Designing a minibinder against Robiginitomaculum dihydroorotate dehydrogenase

A proline stands out in this site on dihydroorotate dehydrogenase from Robiginitomaculum sp., its nonpolar ring set in a stretch of strand among charged and polar neighbours. Nearby, a helix presents arginines and a tyrosine. The binder is a helical protein of 88 residues. Every structure and binding outcome here is a prediction, with no experimental measurement behind it.

Target sequence: MDDVIYRLMDQQSWLEAKRTGMFSGSADDKRDGFIHFSTAATVRETARRYYADIPDLMLISVAVKDIEGHLKWEPSRGGVLFPHLYAPLSVSSIQTEQLLDRLENGHNFGPQIP

Starting binder: MLEERKRELKEKIRELKEKYKPVGFNPKEFDKWVAEQVKKMDLDDLEDEAWAFVRRQVRKAKSPEEKEAWIEYGKLMMALAEVLKAEQ

Backbone model:
């Protein structure tokens, strides 16, 4: 059971969200109609698939209970259920934020995610 | 090896369609659409589009059985797409 979910974004997008208090979604999120999140099990592949070329990559975490009223778990890649948020994300709702170290072969998530 | 895997996947798709036909599972020719798109886009983009389609069908499905059929169909379609891409 996932108690915490994760969102990746470039640092500049996160700084703008912090300035306004709200993250309304990337272009892809707006096209799809919800903000994409990942679980601990899926977030590294998400980074590899969509964010490999982003040097200043933020990892943001949110407790599921804090946003569950607008969260749906829906099938996505591999047929696995992914958390989708059908509302803007309030910055006051985040649990942690971390700028990931860029390595030669990807981003370093450290030991905090299992 | 690719030909045998492709044949196996097509048979599983046929079996899935027959198994769930009684509960209204009718994917039409979405697998033909996947085969055409694999020529035009990379697998990651195709997978995003395929699962977007599957999610729409799951939202419309009237039973848990039909939802299960759509999810299994999505997995088989992507497995087939991988084989078709490797043949190019």
């Amino acid at each position: 059971m996932d108690d915490v979910i994760y969102r990746l974004m470039d640092q500049q997008s996160w700084l703008e969200a912090k300035r306004t208090g709200m993250f309304s979604g990337s272009a892809d999120d707006k096209r799809d109609g919800f903000i994409h999140f990942s679980t601990a099990a899926t977030v590294r592949e998400t980074a590899r698939r969509y964010y490999a070329d982003i040097p200043d990559l933020m990892l943001i975490s949110v407790a599921v209970k804090d946003i569950e009223g607008h969260l749906k778990w829906e099938p996505s890649r591999g047929g696995v259920l992914f958390p989708h948020l059908y509302a803007p994300l309030s910055v006051s709702s985040i649990q942690t934020e971390q700028l990931l170290d860029r390595l030669e072969n990807g981003h370093n998530f450290g030991p905090q995610i299992p | 090896m690719l030909e045998e895997r492709k044949r196996e996947l097509k048979e599983k798709i046929r079996e899935l369609k027959e198994k769930y036909k009684p509960v209204g599972f009718n994917p039409k020719e979405f697998d033909k659409w996947v085969a055409e798109q694999v020529k035009k886009m990379d697998l990651d983009d195709l997978e995003d589009e395929a699962w977007a389609f599957v999610r729409r069908q799951v939202r419309k499905a009237k039973s848990p059985e039909e939802k299960e059929a759509w999810i299994e169909y999505g997995k088989l379609m992507m497995a087939l797409a991988e084989v078709l891409k490797a043949e190019q």

The starting binder docks mainly through its third helix. Its Asp44 and Glu47 form salt bridges with target Arg49, and its Asp48 hydrogen-bonds to target Tyr50. Binder Trp51 lies along the target from Pro75 to Gly79, with binder Arg55 and Arg59 near target Glu74. From the fourth helix, Ile71 and Lys75 touch target Pro75 and Gly79, respectively. All substitutions are in the binder, and each design is built on and compared with the running best, initially this sequence.

D44E+I71E has a predicted consequence for complex formation: a large loss. No reliable pose emerges. Glu44 keeps the charge that paired with target Arg49, whereas Glu71 puts a charge where isoleucine covered target Pro75, plausibly the more costly change.

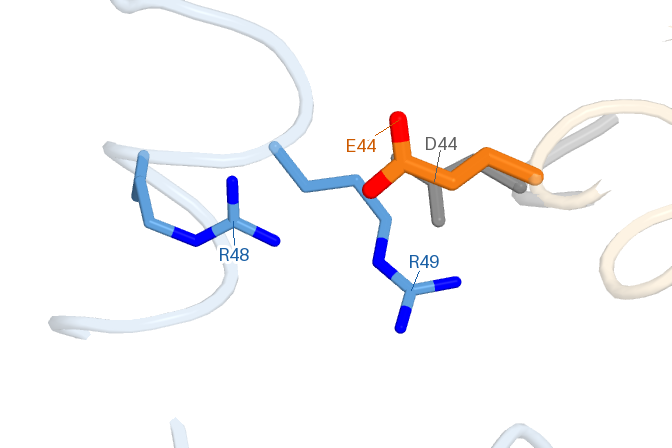
D44E overlaid on the earlier pose near target Arg48 and Arg49, with the old side chain gray, the new one orange and target residues blue. In every panel, a dashed line is a polar contact in that particular model; only those that persist from model to model count as bonds in the text.

What D44R+R59W does to predicted binding is weaken it. Binder Arg44 reaches the backbone of target Arg49 but cannot form the salt bridge. Binder Trp59 hydrogen-bonds to target Glu74, giving up the charge pairing there and the bond to target Tyr86. Losing either ion pair could explain the drop.

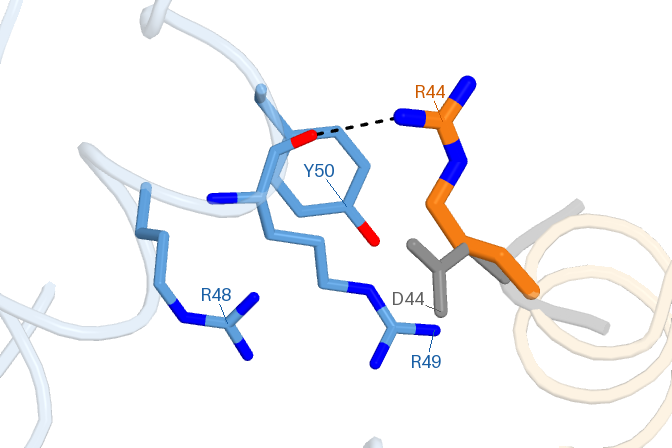
D44R beside target Arg48, Arg49 and Tyr50.

Our model estimates that D44S+R55T greatly diminishes binding, and it cannot place the binder with confidence. Serine lacks the charge for target Arg49. Threonine is probably too short to replace binder Arg55, which lay against target Glu74, Pro75 and His84 and hydrogen-bonded to the proline's backbone.

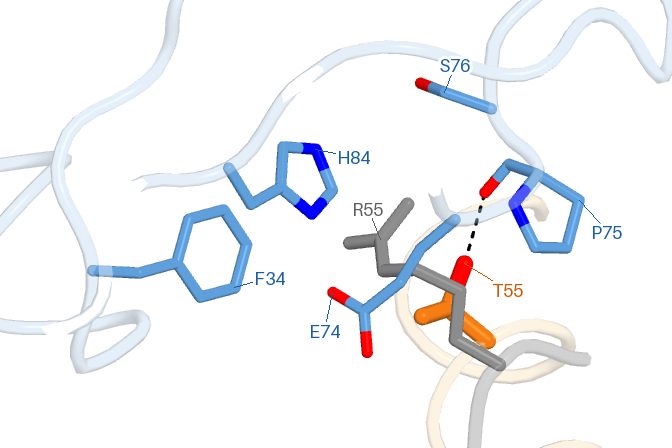
R55T with target Glu74, Pro75 and His84.

Bearing D48E+R55K, the binder is expected to bind much less strongly, and its docking is uncertain. Both charges are conserved, so geometry may matter: glutamate could overshoot the bond to target Tyr50, and lysine lacks arginine's flat, hydrogen-bonding guanidinium group.

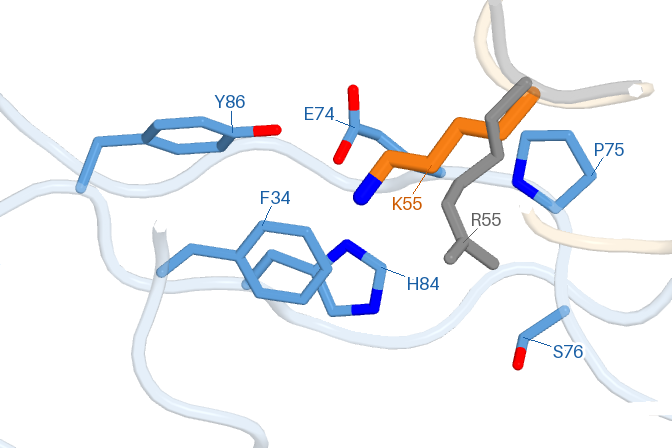
R55K overlaid on the earlier pose near target Glu74, Pro75 and His84.

D44E+V54I, applied to this binder, yields a tighter predicted binder. The longer Glu44 forms salt bridges with both target Arg48 and Arg49, despite approaching the like charge of target Glu45. Binder position 54 makes no lasting target contact before or after, so any contribution is probably indirect. This becomes the running best, and the tolerance of Glu44 points to I71E as the earlier problem.

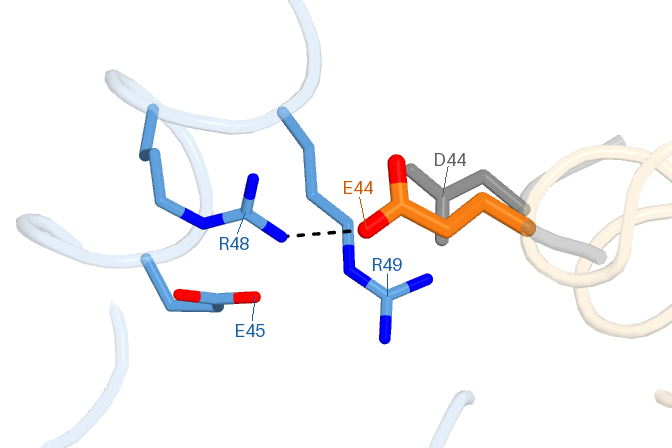
D44E among target Glu45, Arg48 and Arg49.

I13M+D48F likely makes the binder tighter than the running best. Binder Phe48 trades a hydrogen bond to target Tyr50 for packing against Asp28, His36 and Tyr50, a setting that plausibly suits an aromatic ring better than an acid. Binder Glu49 gains a salt bridge to target Arg31, while binder Glu44 loses its bridge to Arg49 and gains a backbone hydrogen bond with Tyr50. Position 13 stays off the interface, although its effect is not isolated. Both substitutions are carried forward.

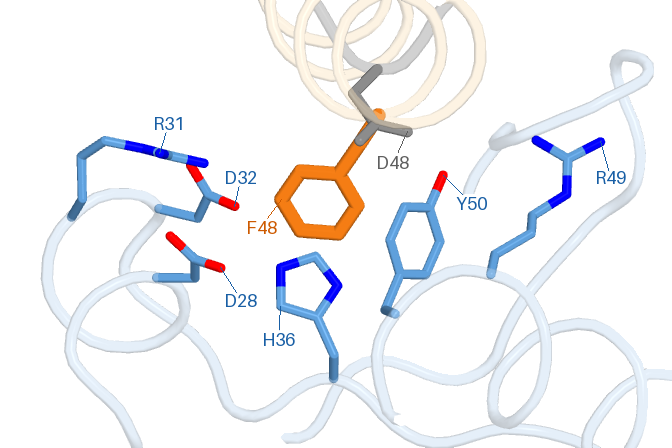
D48F with target Asp28, His36 and Tyr50.

For E49M+R59E, the computed consequence is a large loss, with no dependable pose. Methionine cannot keep the salt bridge to target Arg31, and binder Glu59 would face target Glu74 with repulsion in place of attraction.

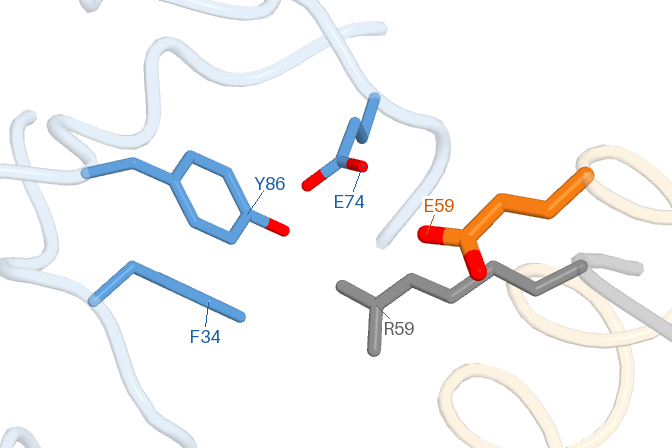
R59E near target Phe34, Glu74 and Tyr86.

The predicted effect of F48W+R55G is to weaken binding severely, leaving the complex unresolved. Tryptophan may be too large for the space beside target His36 and Tyr50. Glycine removes every side-chain contact of binder Arg55 and tends to destabilize helices.

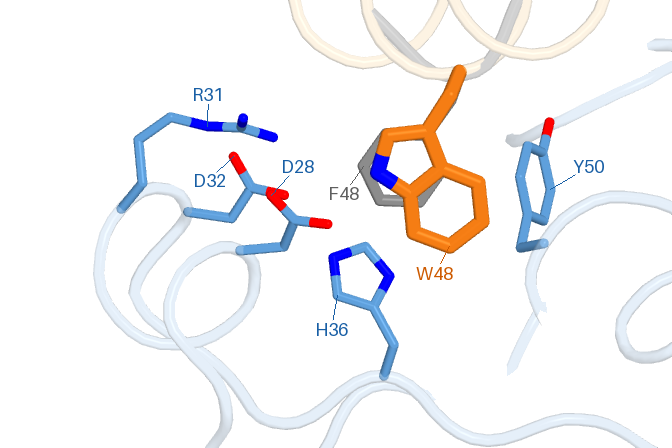
F48W overlaid on the earlier pose near target Asp28, His36 and Tyr50.

The model estimates that E44P+E47Y sharply diminishes binding, and it finds no convincing arrangement. The two acids that paired with target Arg48 and Arg49 disappear together, and proline may also distort the docking helix.

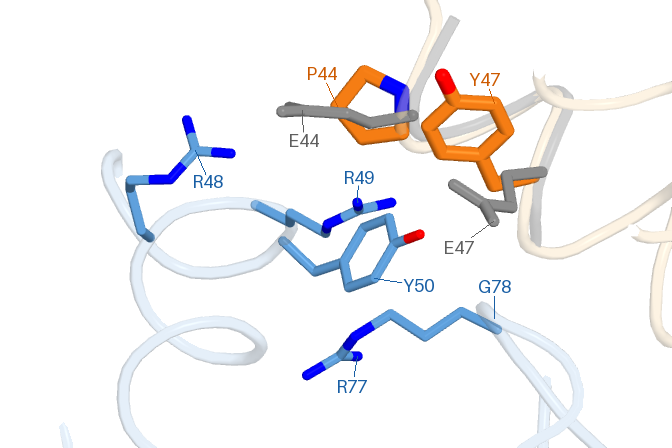
E44P+E47Y overlaid on the earlier pose near target Arg48, Arg49 and Arg77.

With E49I+R55V, the binder is predicted to bind far less strongly and has no trustworthy pose. Neither branched hydrocarbon can reproduce the old polar contacts, from binder Glu49 to target Arg31 and from binder Arg55 to target Pro75 and Ser76.

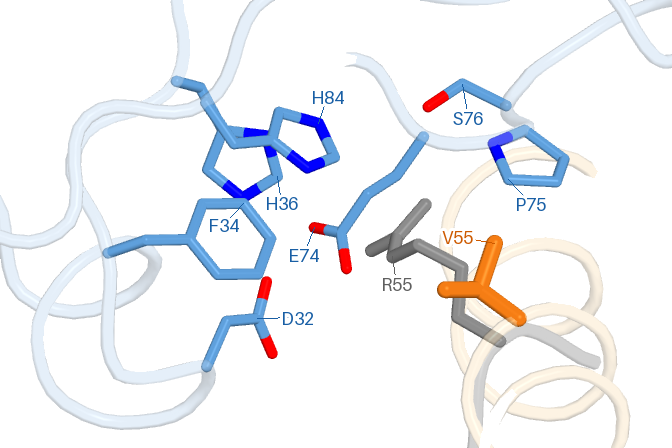
R55V overlaid on the earlier pose near target Glu74, Pro75, Ser76 and His84.

I71A+K75V yields a much looser binder in the model, again without a reliable pose. Shortening both side chains probably withdraws the fourth helix's cover from target Pro75, Gly78 and Gly79.

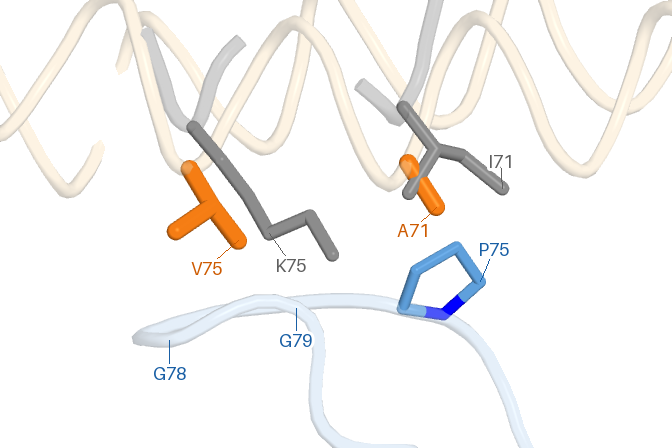
I71A+K75V opposite target Pro75, Gly78 and Gly79.

Relative to the running best, E44D+V58L likely makes a tighter binder. The restored Asp44 pairs with target Arg49 instead of Arg48 and keeps the backbone hydrogen bond with Tyr50. Binder Leu58 reaches target Pro75, where valine made no steady contact. Extra nonpolar cover on the ring is a reasonable explanation, though the substitutions are not tested separately. This design becomes the running best.

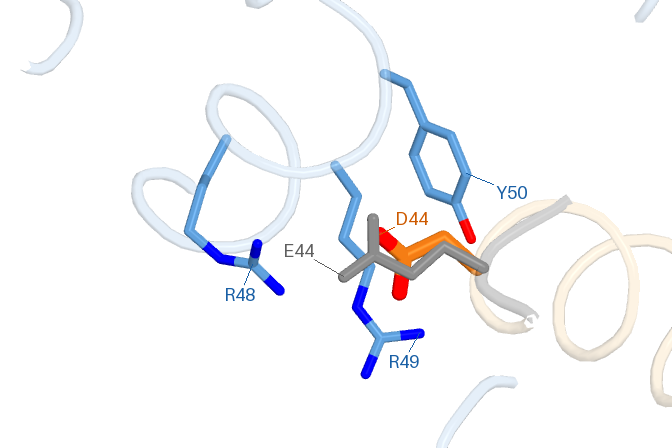
E44D beside target Arg48, Arg49 and Tyr50.

R55Y+R59Q brings a large predicted loss in complex formation, and the docking becomes uncertain. Binder Arg59 only grazes the target in the running best, so suspicion falls on position 55, where a rigid tyrosine may be unable to copy arginine's bonds to target Pro75 and Ser76.

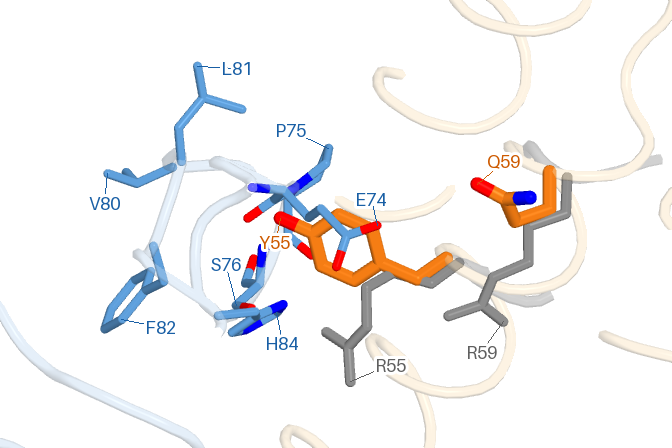
R55Y+R59Q overlaid on the earlier pose near target Glu74, Pro75, Ser76 and His84.

What E47D+L58Q does to computed binding is weaken it greatly. The shorter Asp47 still touches target Arg77 but loses the salt bridge to Arg49 and the bond to the Gly78 backbone, suggesting that reach matters as well as charge. Gln58 stays against target Pro75 but offers it a polar group. Binder Lys75 also leaves the two target glycines.

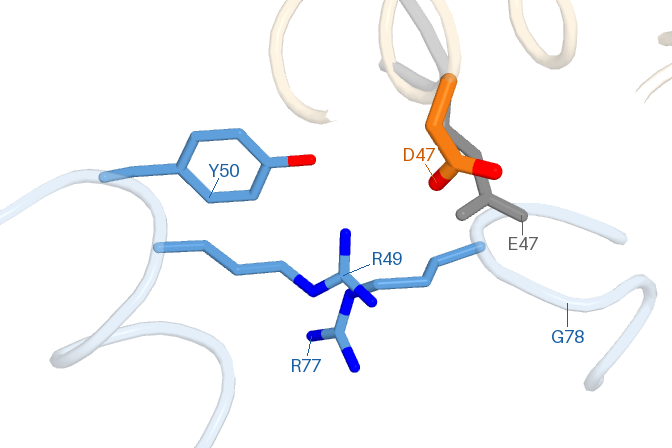
E47D with target Arg49, Arg77 and Gly78.

By the model's estimate, D44T+W51E diminishes binding greatly, and no pose is credible. Threonine gives up the charge facing target Arg49. Glutamate can hardly replace the broad ring of binder Trp51 across target Pro75, Ser76, Arg77 and Gly79.

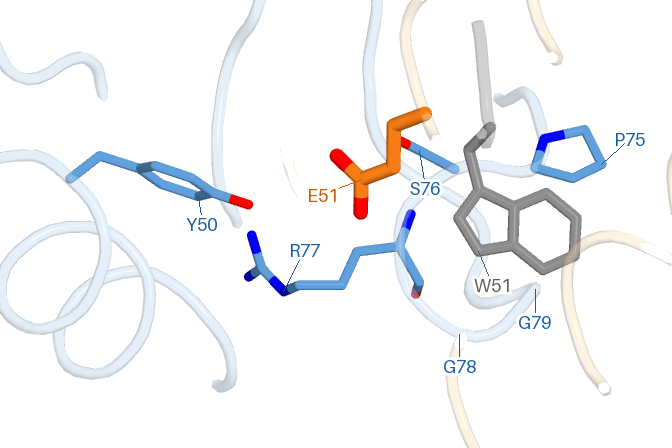
W51E along the target stretch from Pro75 to Gly79.

Carrying E49R+A52M, the binder is expected to bind much less strongly. Binder Arg49 meets target Arg31 with a like charge where there was a salt bridge. Binder Met52 fills space against target Asp32, Phe34 and His36, which alanine scarcely approached, but binder Arg55 trades its bonds to target Pro75 and Ser76 for others to Asp32 and Tyr86. The added contacts apparently do not offset the repulsion and rearrangement.

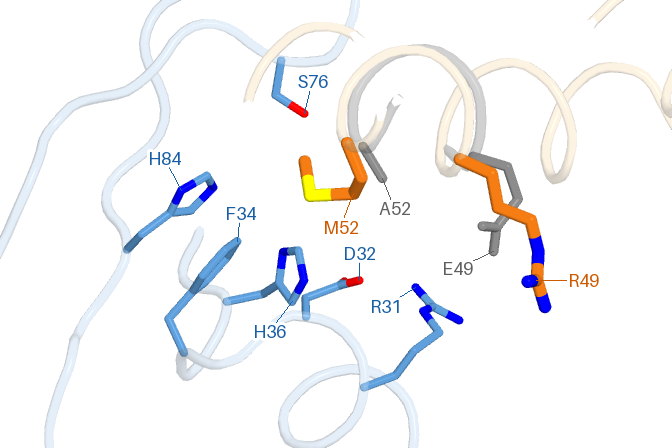
E49R+A52M near target Arg31, Asp32, Phe34 and His36.

Applying W51Q+R55E yields a far looser predicted binder with no settled pose. It removes the aromatic cover on target Pro75 and its neighbours, and would put an acid beside target Glu74.

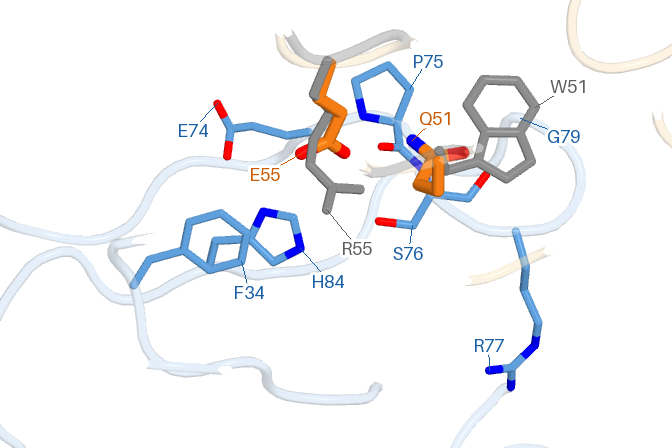
W51Q+R55E overlaid on the earlier pose near target Glu74, Pro75 and Arg77.

D45V+L58Y likely makes the binder much looser than the running best. Position 45 goes from brushing target Tyr50 to no steady contact, and binder Tyr58 still rests on target Pro75. Binder Asp44 loses its packing on Tyr50 and binder Glu47 its bond to Gly78. The larger ring may shift the helix, but the contacts do not clearly explain so large a loss.

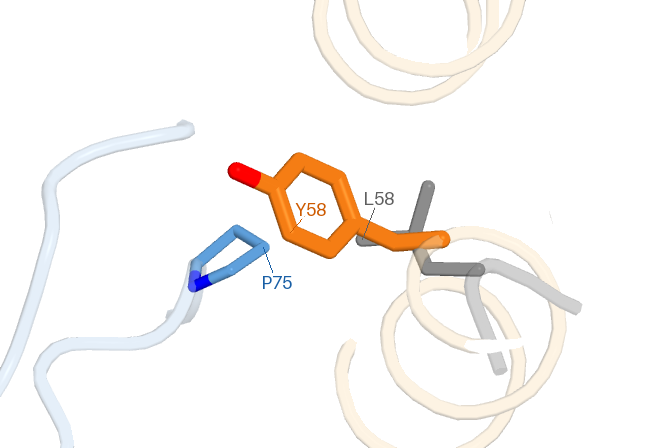
L58Y beside target Pro75.

For D44V+E49Q, the predicted consequence is a large loss. Binder Val44 keeps only packing on target Tyr50, and binder Gln49 touches target Arg31 without a salt bridge. Binder Glu47 also loses its bond to target Gly78. Contact without complementary charge seems insufficient here.

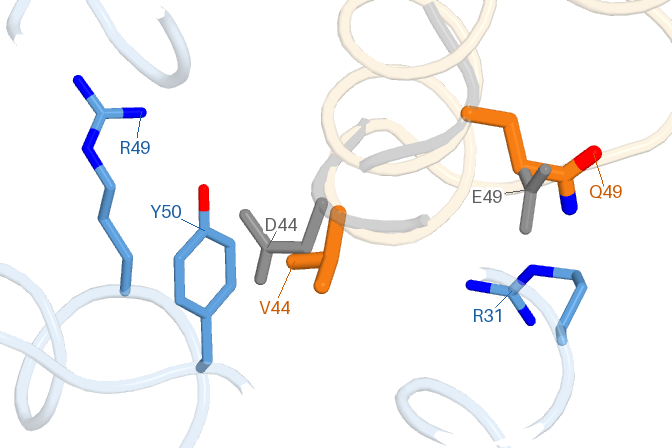
D44V+E49Q near target Arg31, Arg49 and Tyr50, with the old binder laid onto the new pose.

The best design overall carries I13M+D48F+V54I+V58L, with position 44 back at aspartate. It is predicted to bind far better than the start, through a confidently modelled interface.

Final binder: MLEERKRELKEKMRELKEKYKPVGFNPKEFDKWVAEQVKKMDLDDLEFEAWAFIRRQLRKAKSPEEKEAWIEYGKLMMALAEVLKAEQ

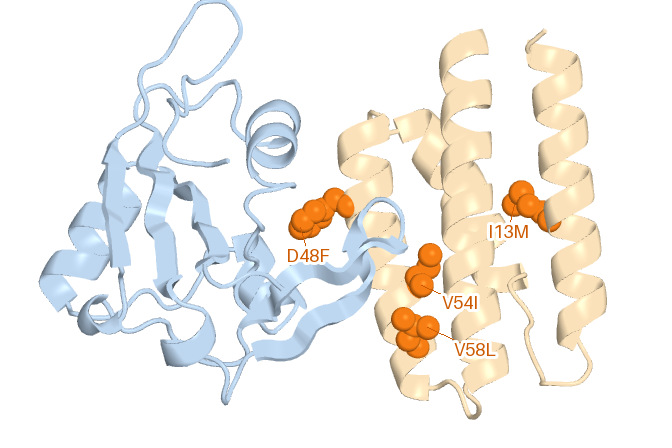
The final complex, with the target pale blue, the binder pale orange and side chains that differ from the start as orange spheres.

The predictions favor a binder that meets the target's arginines with acids: aspartate or glutamate at 44 and full-length glutamate at 47 for target Arg49, and glutamate at 49 for target Arg31. Between them, phenylalanine at 48 suits target His36 and Tyr50. Around target Pro75, they favor nonpolar cover from binder Trp51, Leu58 and Ile71, with binder Arg55 bonding to the strand and binder Lys75 lying over the target glycines.

They disfavor removing or reversing the charges at 44, 47 and 49, replacing Arg55 even with lysine, putting polar groups at 51, 58 or 71, and using larger rings at 48 or 58. Because every design changes two positions at once, these preferences are inferences, best supported at 44, 49 and 55, where the pattern recurs with different partners.